Target, an HPt domain-containing protein from Verrucomicrobiota: MTTQPPTAELADLAEGLGHENVRTLVRTFLRDFPQSLIELASGDRRTQHRQAHSLKSNTRLIGMHELSARLALLEDRLAEEKGGDLTSQEFAAIEAEFAAVAAVLQEFARE

Starting nanobody, with residues numbered sequentially along the chain: QVQLQESGGGLVQAGGSLRLSCAASGNVSSILVMGWYRQAPGKEREFVAAIFIAGMLLYADSVKGRFTISRDNAKNTVYLQMNSLKPEDTAVYYCASNGPRYWGQGTQVTVSS

Computed backbone of the complex, before any changes:
């Protein structure tokens, strides 16, 4: 099976690092994202802000721009003293967007 | 703000099955993630499985293919179907939510050879 990088960002990384290194990066992303969602659910605002920042950066790196933009808006709001808390609707949206991209990424990361 | 009550533990022969239940009450609309952890004697508590508010599932490698987490939203209850049980699955199983932030009291699962 021929599996090409599913985003321009991953393709650019593969030119610099080689495809196997990029597959490893994607496997790490797929493994770590659900654990980060568990931490995001904890309700501690400082932890939520830190996780939103990390997830934003990681999703941008691999070219998941819609999800990264959602996480950036959440990060910005959590940084404001009077910004609203993470809602269940926002959490569900992040989860659903991750699930959709995970299927594509898993296909690329498969050996 | 959230109370969790486990049930369904017991003694079972290796290769057998059990189904655990966790009923949530209180501020259930705040629940984003429900899951199961376990602690064997002399070991640290470890992650088993989680179900996320939008339906995504996560399993520890040690239980993949044998355990299934599911949810009944009408009853605010999460289930852990444990099949092909092994003696190393013997532990107290804890229901947990949000990160985890809330814990149940635990239910004993004992798998005899």
């Amino acid at each position: 099976m021929t599996t090409q990088p599913p985003t321009a960002e991953l393709a650019d990384l593969a030119e610099g690092l080689g495809h196997e290194n990029v597959r490893t990066l994607v496997r790490t992303f797929l493994r770590d994202f659900p654990q980060s969602l568990i931490e995001l659910a904890s309700g501690d605002r400082r932890t939520q802000h830190r996780q939103a920042h990390s997830l934003k950066s990681n999703t941008r790196l691999i070219g998941m721009h819609e999800l990264s933009a959602r996480l950036a808006l959440l990060e910005d709001r959590l940084a404001e003293e009077k910004g609203g808390d993470l809602t269940s609707q926002e959490f569900a949206a992040i989860e659903a967007e991750f699930a959709a991209v995970a299927a594509v990424l898993q296909e690329f990361a498969r050996e | 703000q959230v109370q969790l009550q486990e049930s369904g533990g017991g003694l079972v022969q290796a290769g057998g099955s059990l189904r655990l239940s966790c009923a949530a009450s209180g501020n259930v609309s705040s629940i984003l993630v429900m899951g199961w952890y376990r602690q064997a004697p002399g070991k640290e508590r470890e992650f088993v499985a989680a179900i996320f508010i939008a339906g995504m599932l996560l399993y520890a490698d040690s239980v993949k293919g044998r355990f299934t987490i599911s949810r009944d939203n009408a009853k605010n209850t999460v289930y852990l179907q444990m099949n092909s049980l092994k003696p190393e699955d013997t532990a107290v199983y804890y229901c947990a939510s949000n990160g985890p932030r809330y814990w149940g009291q635990g239910t004993q699962v004992t798998v005899s050879s």

Nothing here has been measured: the structures and all effects on binding are computed predictions.

## Variant 1: F52I

With F52I in the binder, predicted binding worsens sharply against the starting design, our first template. Phe52 in CDR2 lies across Pro34, Leu37, Ile38, Phe91 and Glu95 of the target, a largely hydrophobic helical surface. With isoleucine there is no convincing placement of the binder, which suggests that greasiness alone cannot replace the broad, flat ring. We keep Phe52.

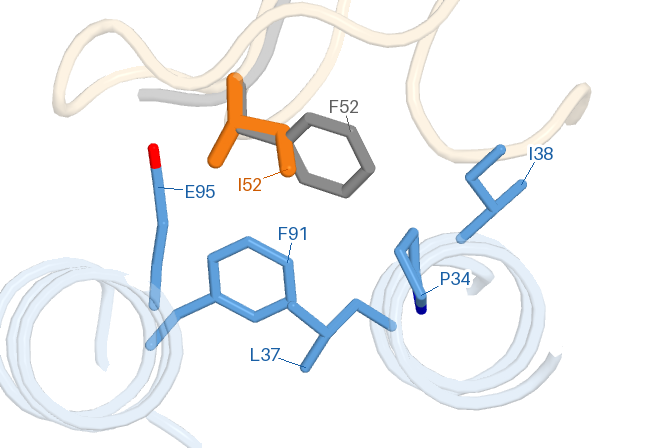
F52I laid onto the earlier design's pose, with the old side chain gray, the new one orange, and target Pro34, Leu37, Ile38, Phe91 and Glu95 blue. Each close-up shows one of several predicted models, with close polar atoms joined by dashes; a bond that most other predictions lack is treated as absent in the text.

## Variant 2: N98F

The N98F variant is predicted to perform far worse than the template. Asn98 in CDR3 only grazes the target's Ala41 and Ser42, and with phenylalanine the model cannot settle on a complex. The ring may need more room than this position offers. Asn98 stays.

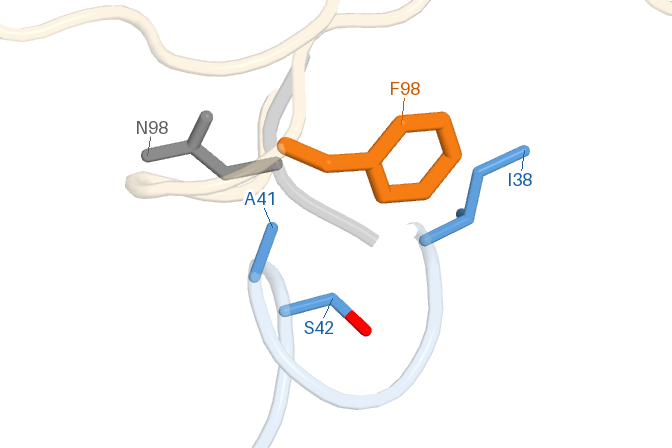
N98F beside target Ile38, Ala41 and Ser42.

## Variant 3: A54L

As a result of A54L, predicted affinity is neither gained nor lost. Ala54 in CDR2 rests on the target's Ala92 and Glu95 and hydrogen-bonds to Glu95 through its backbone. Leucine preserves all this and reaches target Ala96, while the binder's Val33 loses touch with target Phe91. The backbone bond probably matters more here than the side chain, and the template is unchanged.

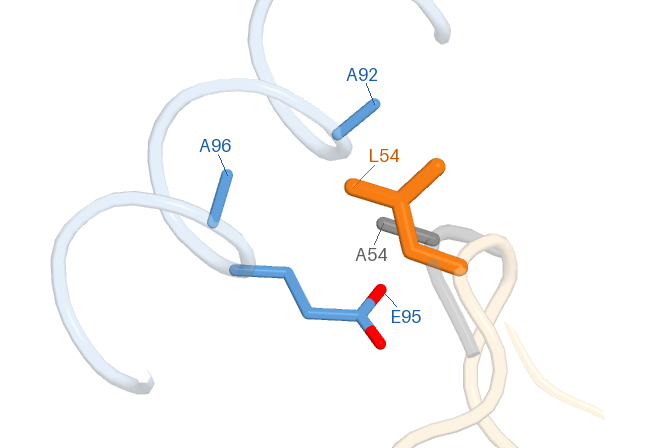
A54L beside target Ala92, Glu95 and Ala96.

## Variant 4: N98L

The binder bearing N98L falls far short of the template in the prediction. The light contact with target Ala41 and Ser42 again gives way to an uncertain placement. Leucine is close to asparagine in size, so bulk is not the whole story; the polar amide may help shape CDR3. The edit is dropped.

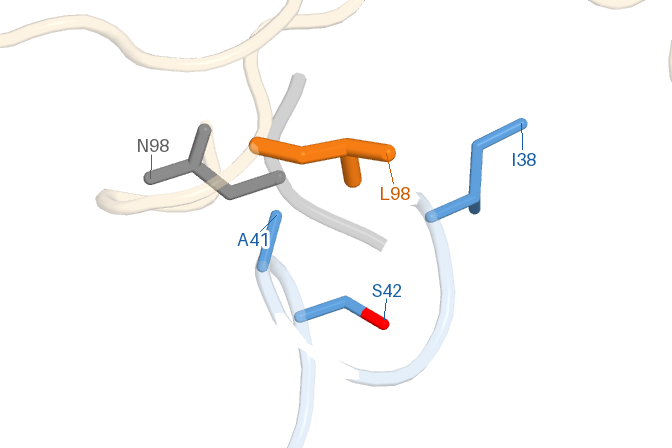
N98L beside target Ile38, Ala41 and Ser42.

## Variant 5: L32I/G99R

With L32I/G99R, modelled binding is much worse. In the template, Leu32 in CDR1 sits against the target's Ala41, Ser88 and Phe91, and Gly99 in CDR3 skims its Ile38 and Ser42. The variant has no reliable pose, and this pair alone cannot tell us which edit is responsible. Neither is kept.

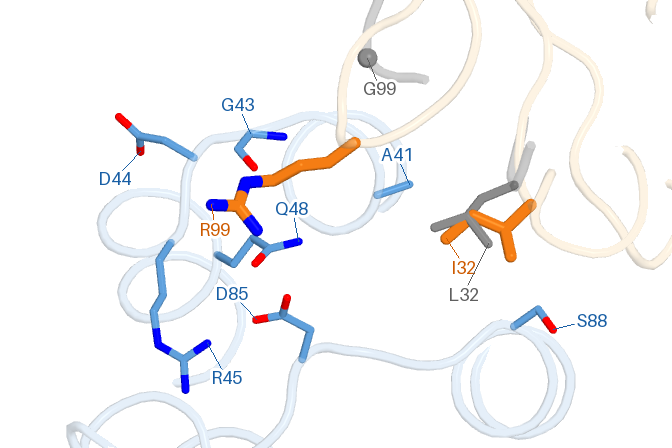
L32I/G99R with target Ala41, Gly43, Asp44, Arg45, Gln48, Asp85 and Ser88.

## Variant 6: L32I

L32I by itself is also predicted to perform far worse than the template. The packing on target Ala41, Ser88 and Phe91 is replaced by no dependable pose, so this edit suffices to account for the previous result. Isoleucine is leucine's isomer, but it branches next to the backbone, a shape that probably fits poorly here. Leu32 stays.

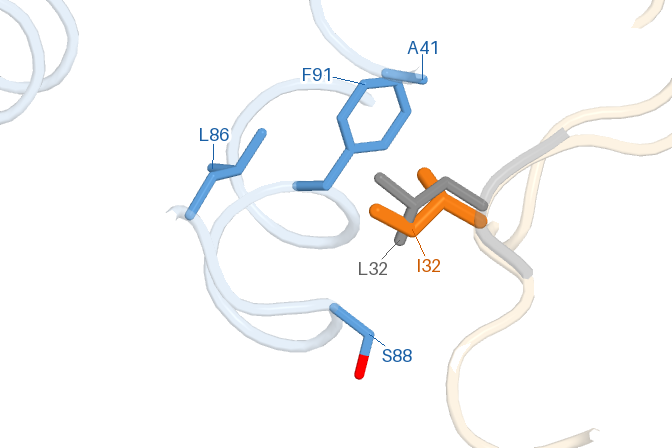
L32I beside target Ala41, Leu86, Ser88 and Phe91.

## Variant 7: L32F

L32F brings a large gain in predicted affinity. Phenylalanine retains leucine's contacts with target Ala41, Ser88 and Phe91 and extends to the target's loop residues Leu86 and Thr87. Elsewhere, the binder's Ile53 meets target Ser88 and its Arg101 meets target Ser42. A longer hydrophobic side chain seems to fill this site better. This variant becomes the template.

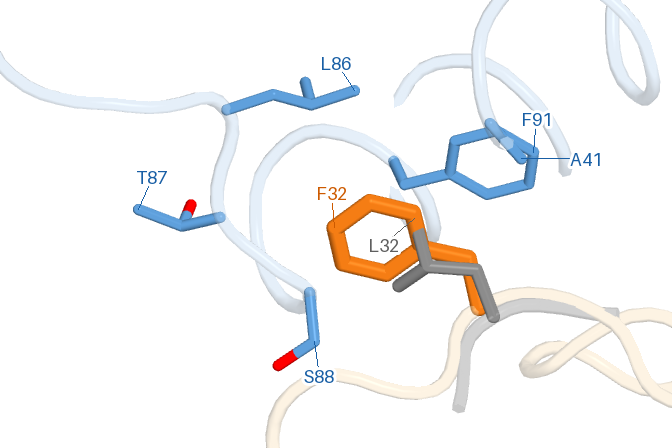
L32F beside target Ala41, Leu86, Thr87, Ser88 and Phe91.

## Variant 8: I53F/P100I

The binder bearing I53F/P100I is predicted to underperform the template by a wide margin. In CDR2, Phe53 keeps isoleucine's packing on target Ser88 and Ala92 and its backbone bond to target Glu95. In CDR3, Ile100 only brushes target Ser42, where proline sat snugly, although the binder's Arg101 gains a hydrogen bond to that serine's backbone. These modest shifts do not explain so large a loss, and we cannot divide the blame. Both edits are dropped.

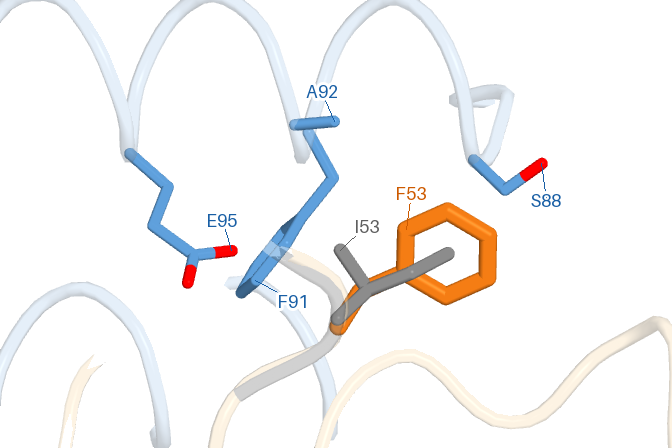
I53F beside target Ser88, Phe91, Ala92 and Glu95.

## Variant 9: I53Y/G99I

With I53Y/G99I, predicted binding worsens greatly. Ile53 had engaged the target's Ser88, Ala92 and Glu95, and Gly99 lay lightly by its Ile38 and Ser42; now the binder cannot be placed with confidence. Both edits add bulk, and either could be the trouble. The template stands.

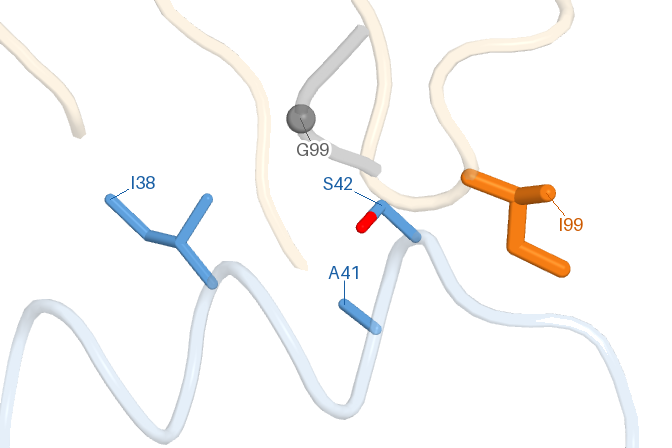
G99I laid onto the earlier design's pose, beside target Ile38, Ala41 and Ser42.

## Variant 10: I53D

The I53D variant does far worse than the template in the model, and yields no trustworthy complex. Aspartate removes the hydrophobic surface that rested on target Ser88 and Ala92. It also puts a negative charge near target Glu95, the carboxylate that the CDR2 backbone holds, so repulsion is plausible. Ile53 stays.

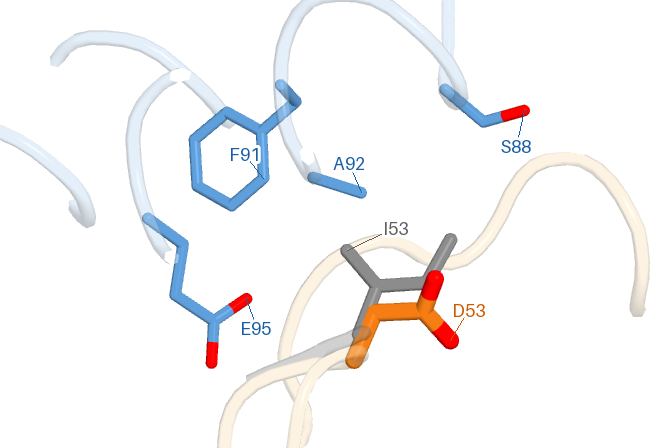
I53D beside target Ser88, Phe91, Ala92 and Glu95.

## Variant 11: F32H

As a result of F32H, much predicted affinity is lost. Histidine touches the same target residues as phenylalanine, Ala41, Leu86, Thr87, Ser88 and Phe91, and even hydrogen-bonds to Ser88, as does the backbone of the binder's Ser29. The contacts alone would not suggest a loss. Presumably the new bonds do not repay the cost of burying a polar ring. We keep Phe32.

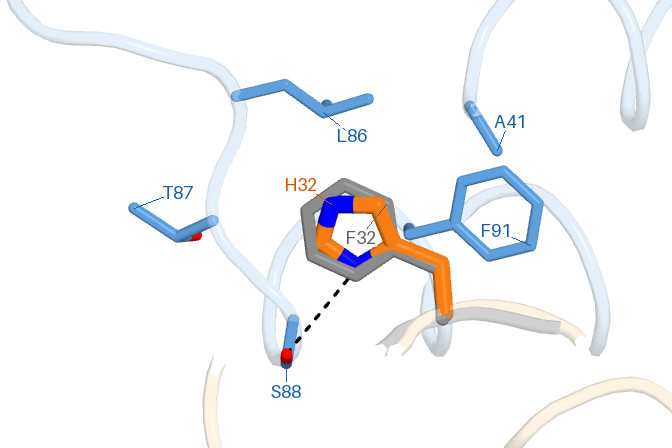
F32H beside target Ala41, Leu86, Thr87, Ser88 and Phe91.

## Variant 12: F52S

The binder bearing F52S is computed to lag far behind the template. Serine is too small and polar to cover the target patch around Pro34, Leu37, Ile38 and Phe91, and no credible pose emerges. Together with F52I, this points to the Phe52 ring as an anchor, and it stays.

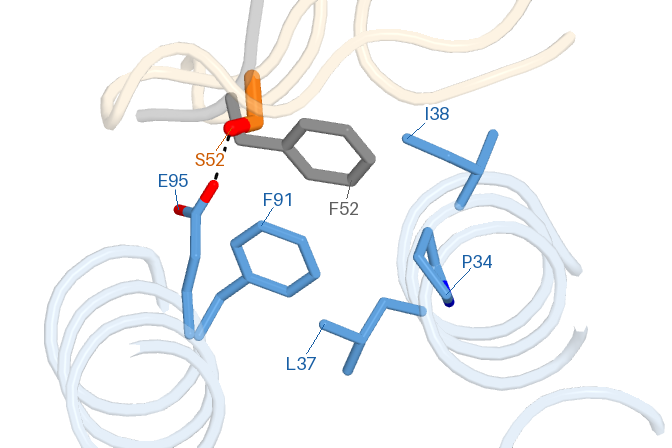
F52S beside target Pro34, Leu37, Ile38, Phe91 and Glu95.

## Variant 13: R101S

With R101S, predicted binding holds steady. Arg101 in CDR3 leans on target Ser42 and hydrogen-bonds to the backbone of target Gly43; serine bonds to the backbone of Ser42 instead. The long, charged side chain appears dispensable, but nothing is gained, so the template keeps Arg101.

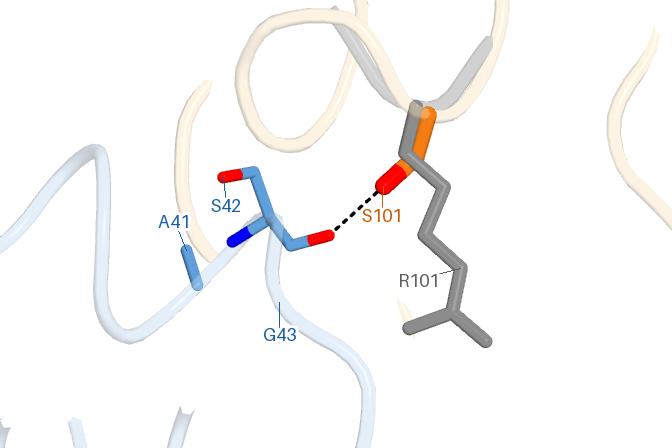
R101S beside target Ala41, Ser42 and Gly43.

## Variant 14: P100H

The P100H variant is predicted to perform better than the template. Proline simply rested on target Ser42, whereas histidine keeps that packing and hydrogen-bonds to both Ser42 and the target's Glu39. An imidazole can donate and accept such bonds, which likely suits this polar stretch of helix. His100 joins Phe32 in the template.

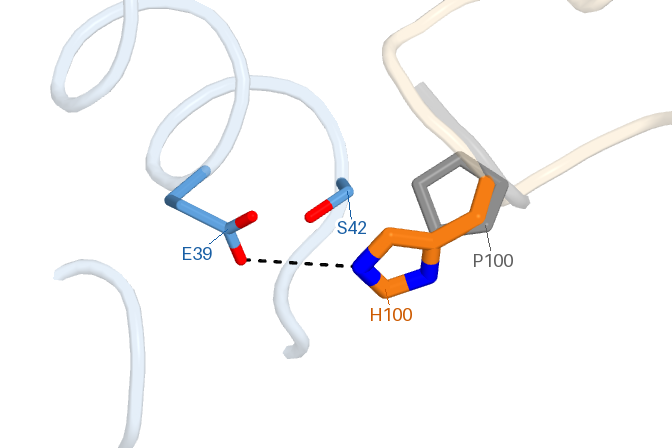
P100H beside target Glu39 and Ser42.

## Variant 15: F32Y

F32Y costs predicted affinity. Tyrosine keeps the ring against target Ala41, Leu86, Thr87, Ser88 and Phe91 and adds a hydrogen bond to the Leu86 backbone. As with histidine, though less severely, a polar group seems unwelcome here even when it finds a partner. The edit is dropped.

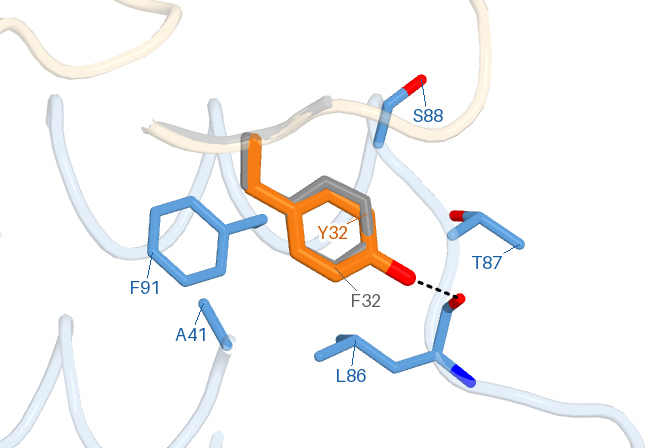
F32Y beside target Ala41, Leu86, Thr87, Ser88 and Phe91.

## Variant 16: F32M/L58N

The binder bearing F32M/L58N outperforms the template in the prediction. Methionine, long, flexible and nonpolar, reaches the same target residues as phenylalanine. In CDR2, Asn58 keeps leucine's contact with target Pro34 but gives up target Gln35, which the binder's framework Phe47 now touches. The backbone of binder Ser29 bonds to target Ser88, while binder Ala54 slips off target Ala92. Neither edit is tested alone, so the credit belongs to the pair, and both enter the template.

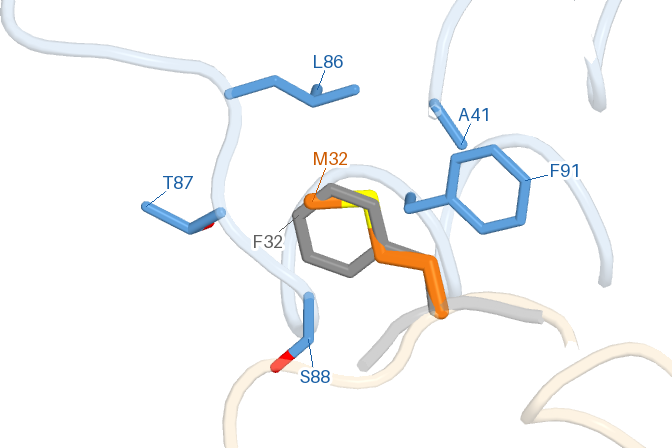
F32M beside target Ala41, Leu86, Thr87, Ser88 and Phe91.

## Variant 17: G99Y

With G99Y, modelled binding worsens sharply. Where glycine hardly met the target, tyrosine presses on its Ile38, Glu39 and Ser42, but the binder's Phe47 loses target Gln35. The ring may nudge the binder out of position, or CDR3 may need glycine's backbone freedom; either would fit the earlier paired edits at this position. Gly99 stays.

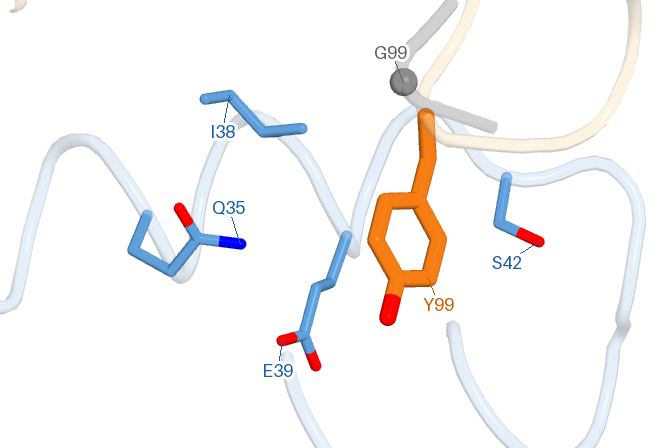
G99Y beside target Gln35, Ile38, Glu39 and Ser42.

## What this target wants

The best design is variant 16, which differs from the start by L32M/L58N/P100H. It has a confidently modelled interface and is predicted to bind far better.

Final sequence: QVQLQESGGGLVQAGGSLRLSCAASGNVSSIMVMGWYRQAPGKEREFVAAIFIAGMLNYADSVKGRFTISRDNAKNTVYLQMNSLKPEDTAVYYCASNGHRYWGQGTQVTVSS

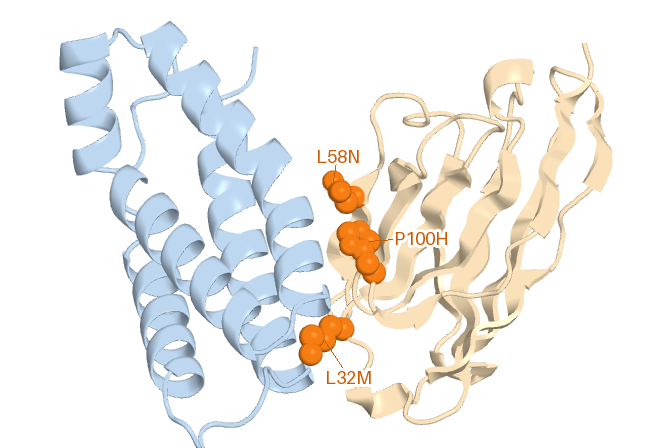
The final complex, with the target pale blue, the binder pale orange, and side chains that differ from the start as orange spheres.

The predictions favor a hydrophobic core with backbone hydrogen bonds alongside. Binder Phe52 covers the target's Pro34, Leu37, Ile38 and Phe91, flanked by binder Phe47 and Met56, while the backbone of binder residues 53 to 56 grips target Glu95. Keep the ring at 52 and isoleucine at 53, and avoid an acid beside that glutamate.

Binder position 32 does best with a long, nonpolar side chain that reaches target Leu86 and Thr87: phenylalanine, or methionine as tested with Asn58. Branching next to the backbone and polar rings are both disfavored there.

In CDR3, the predictions favor histidine at 100 against target Ser42, although its hydrogen bonds do not persist in the final model. Asn98 and Gly99 are best left alone despite their light contacts, whereas binder positions 54 and 101 tolerate the substitutions tried. Extra contacts or hydrogen bonds do not by themselves improve predicted binding; shape and polarity have to suit the site.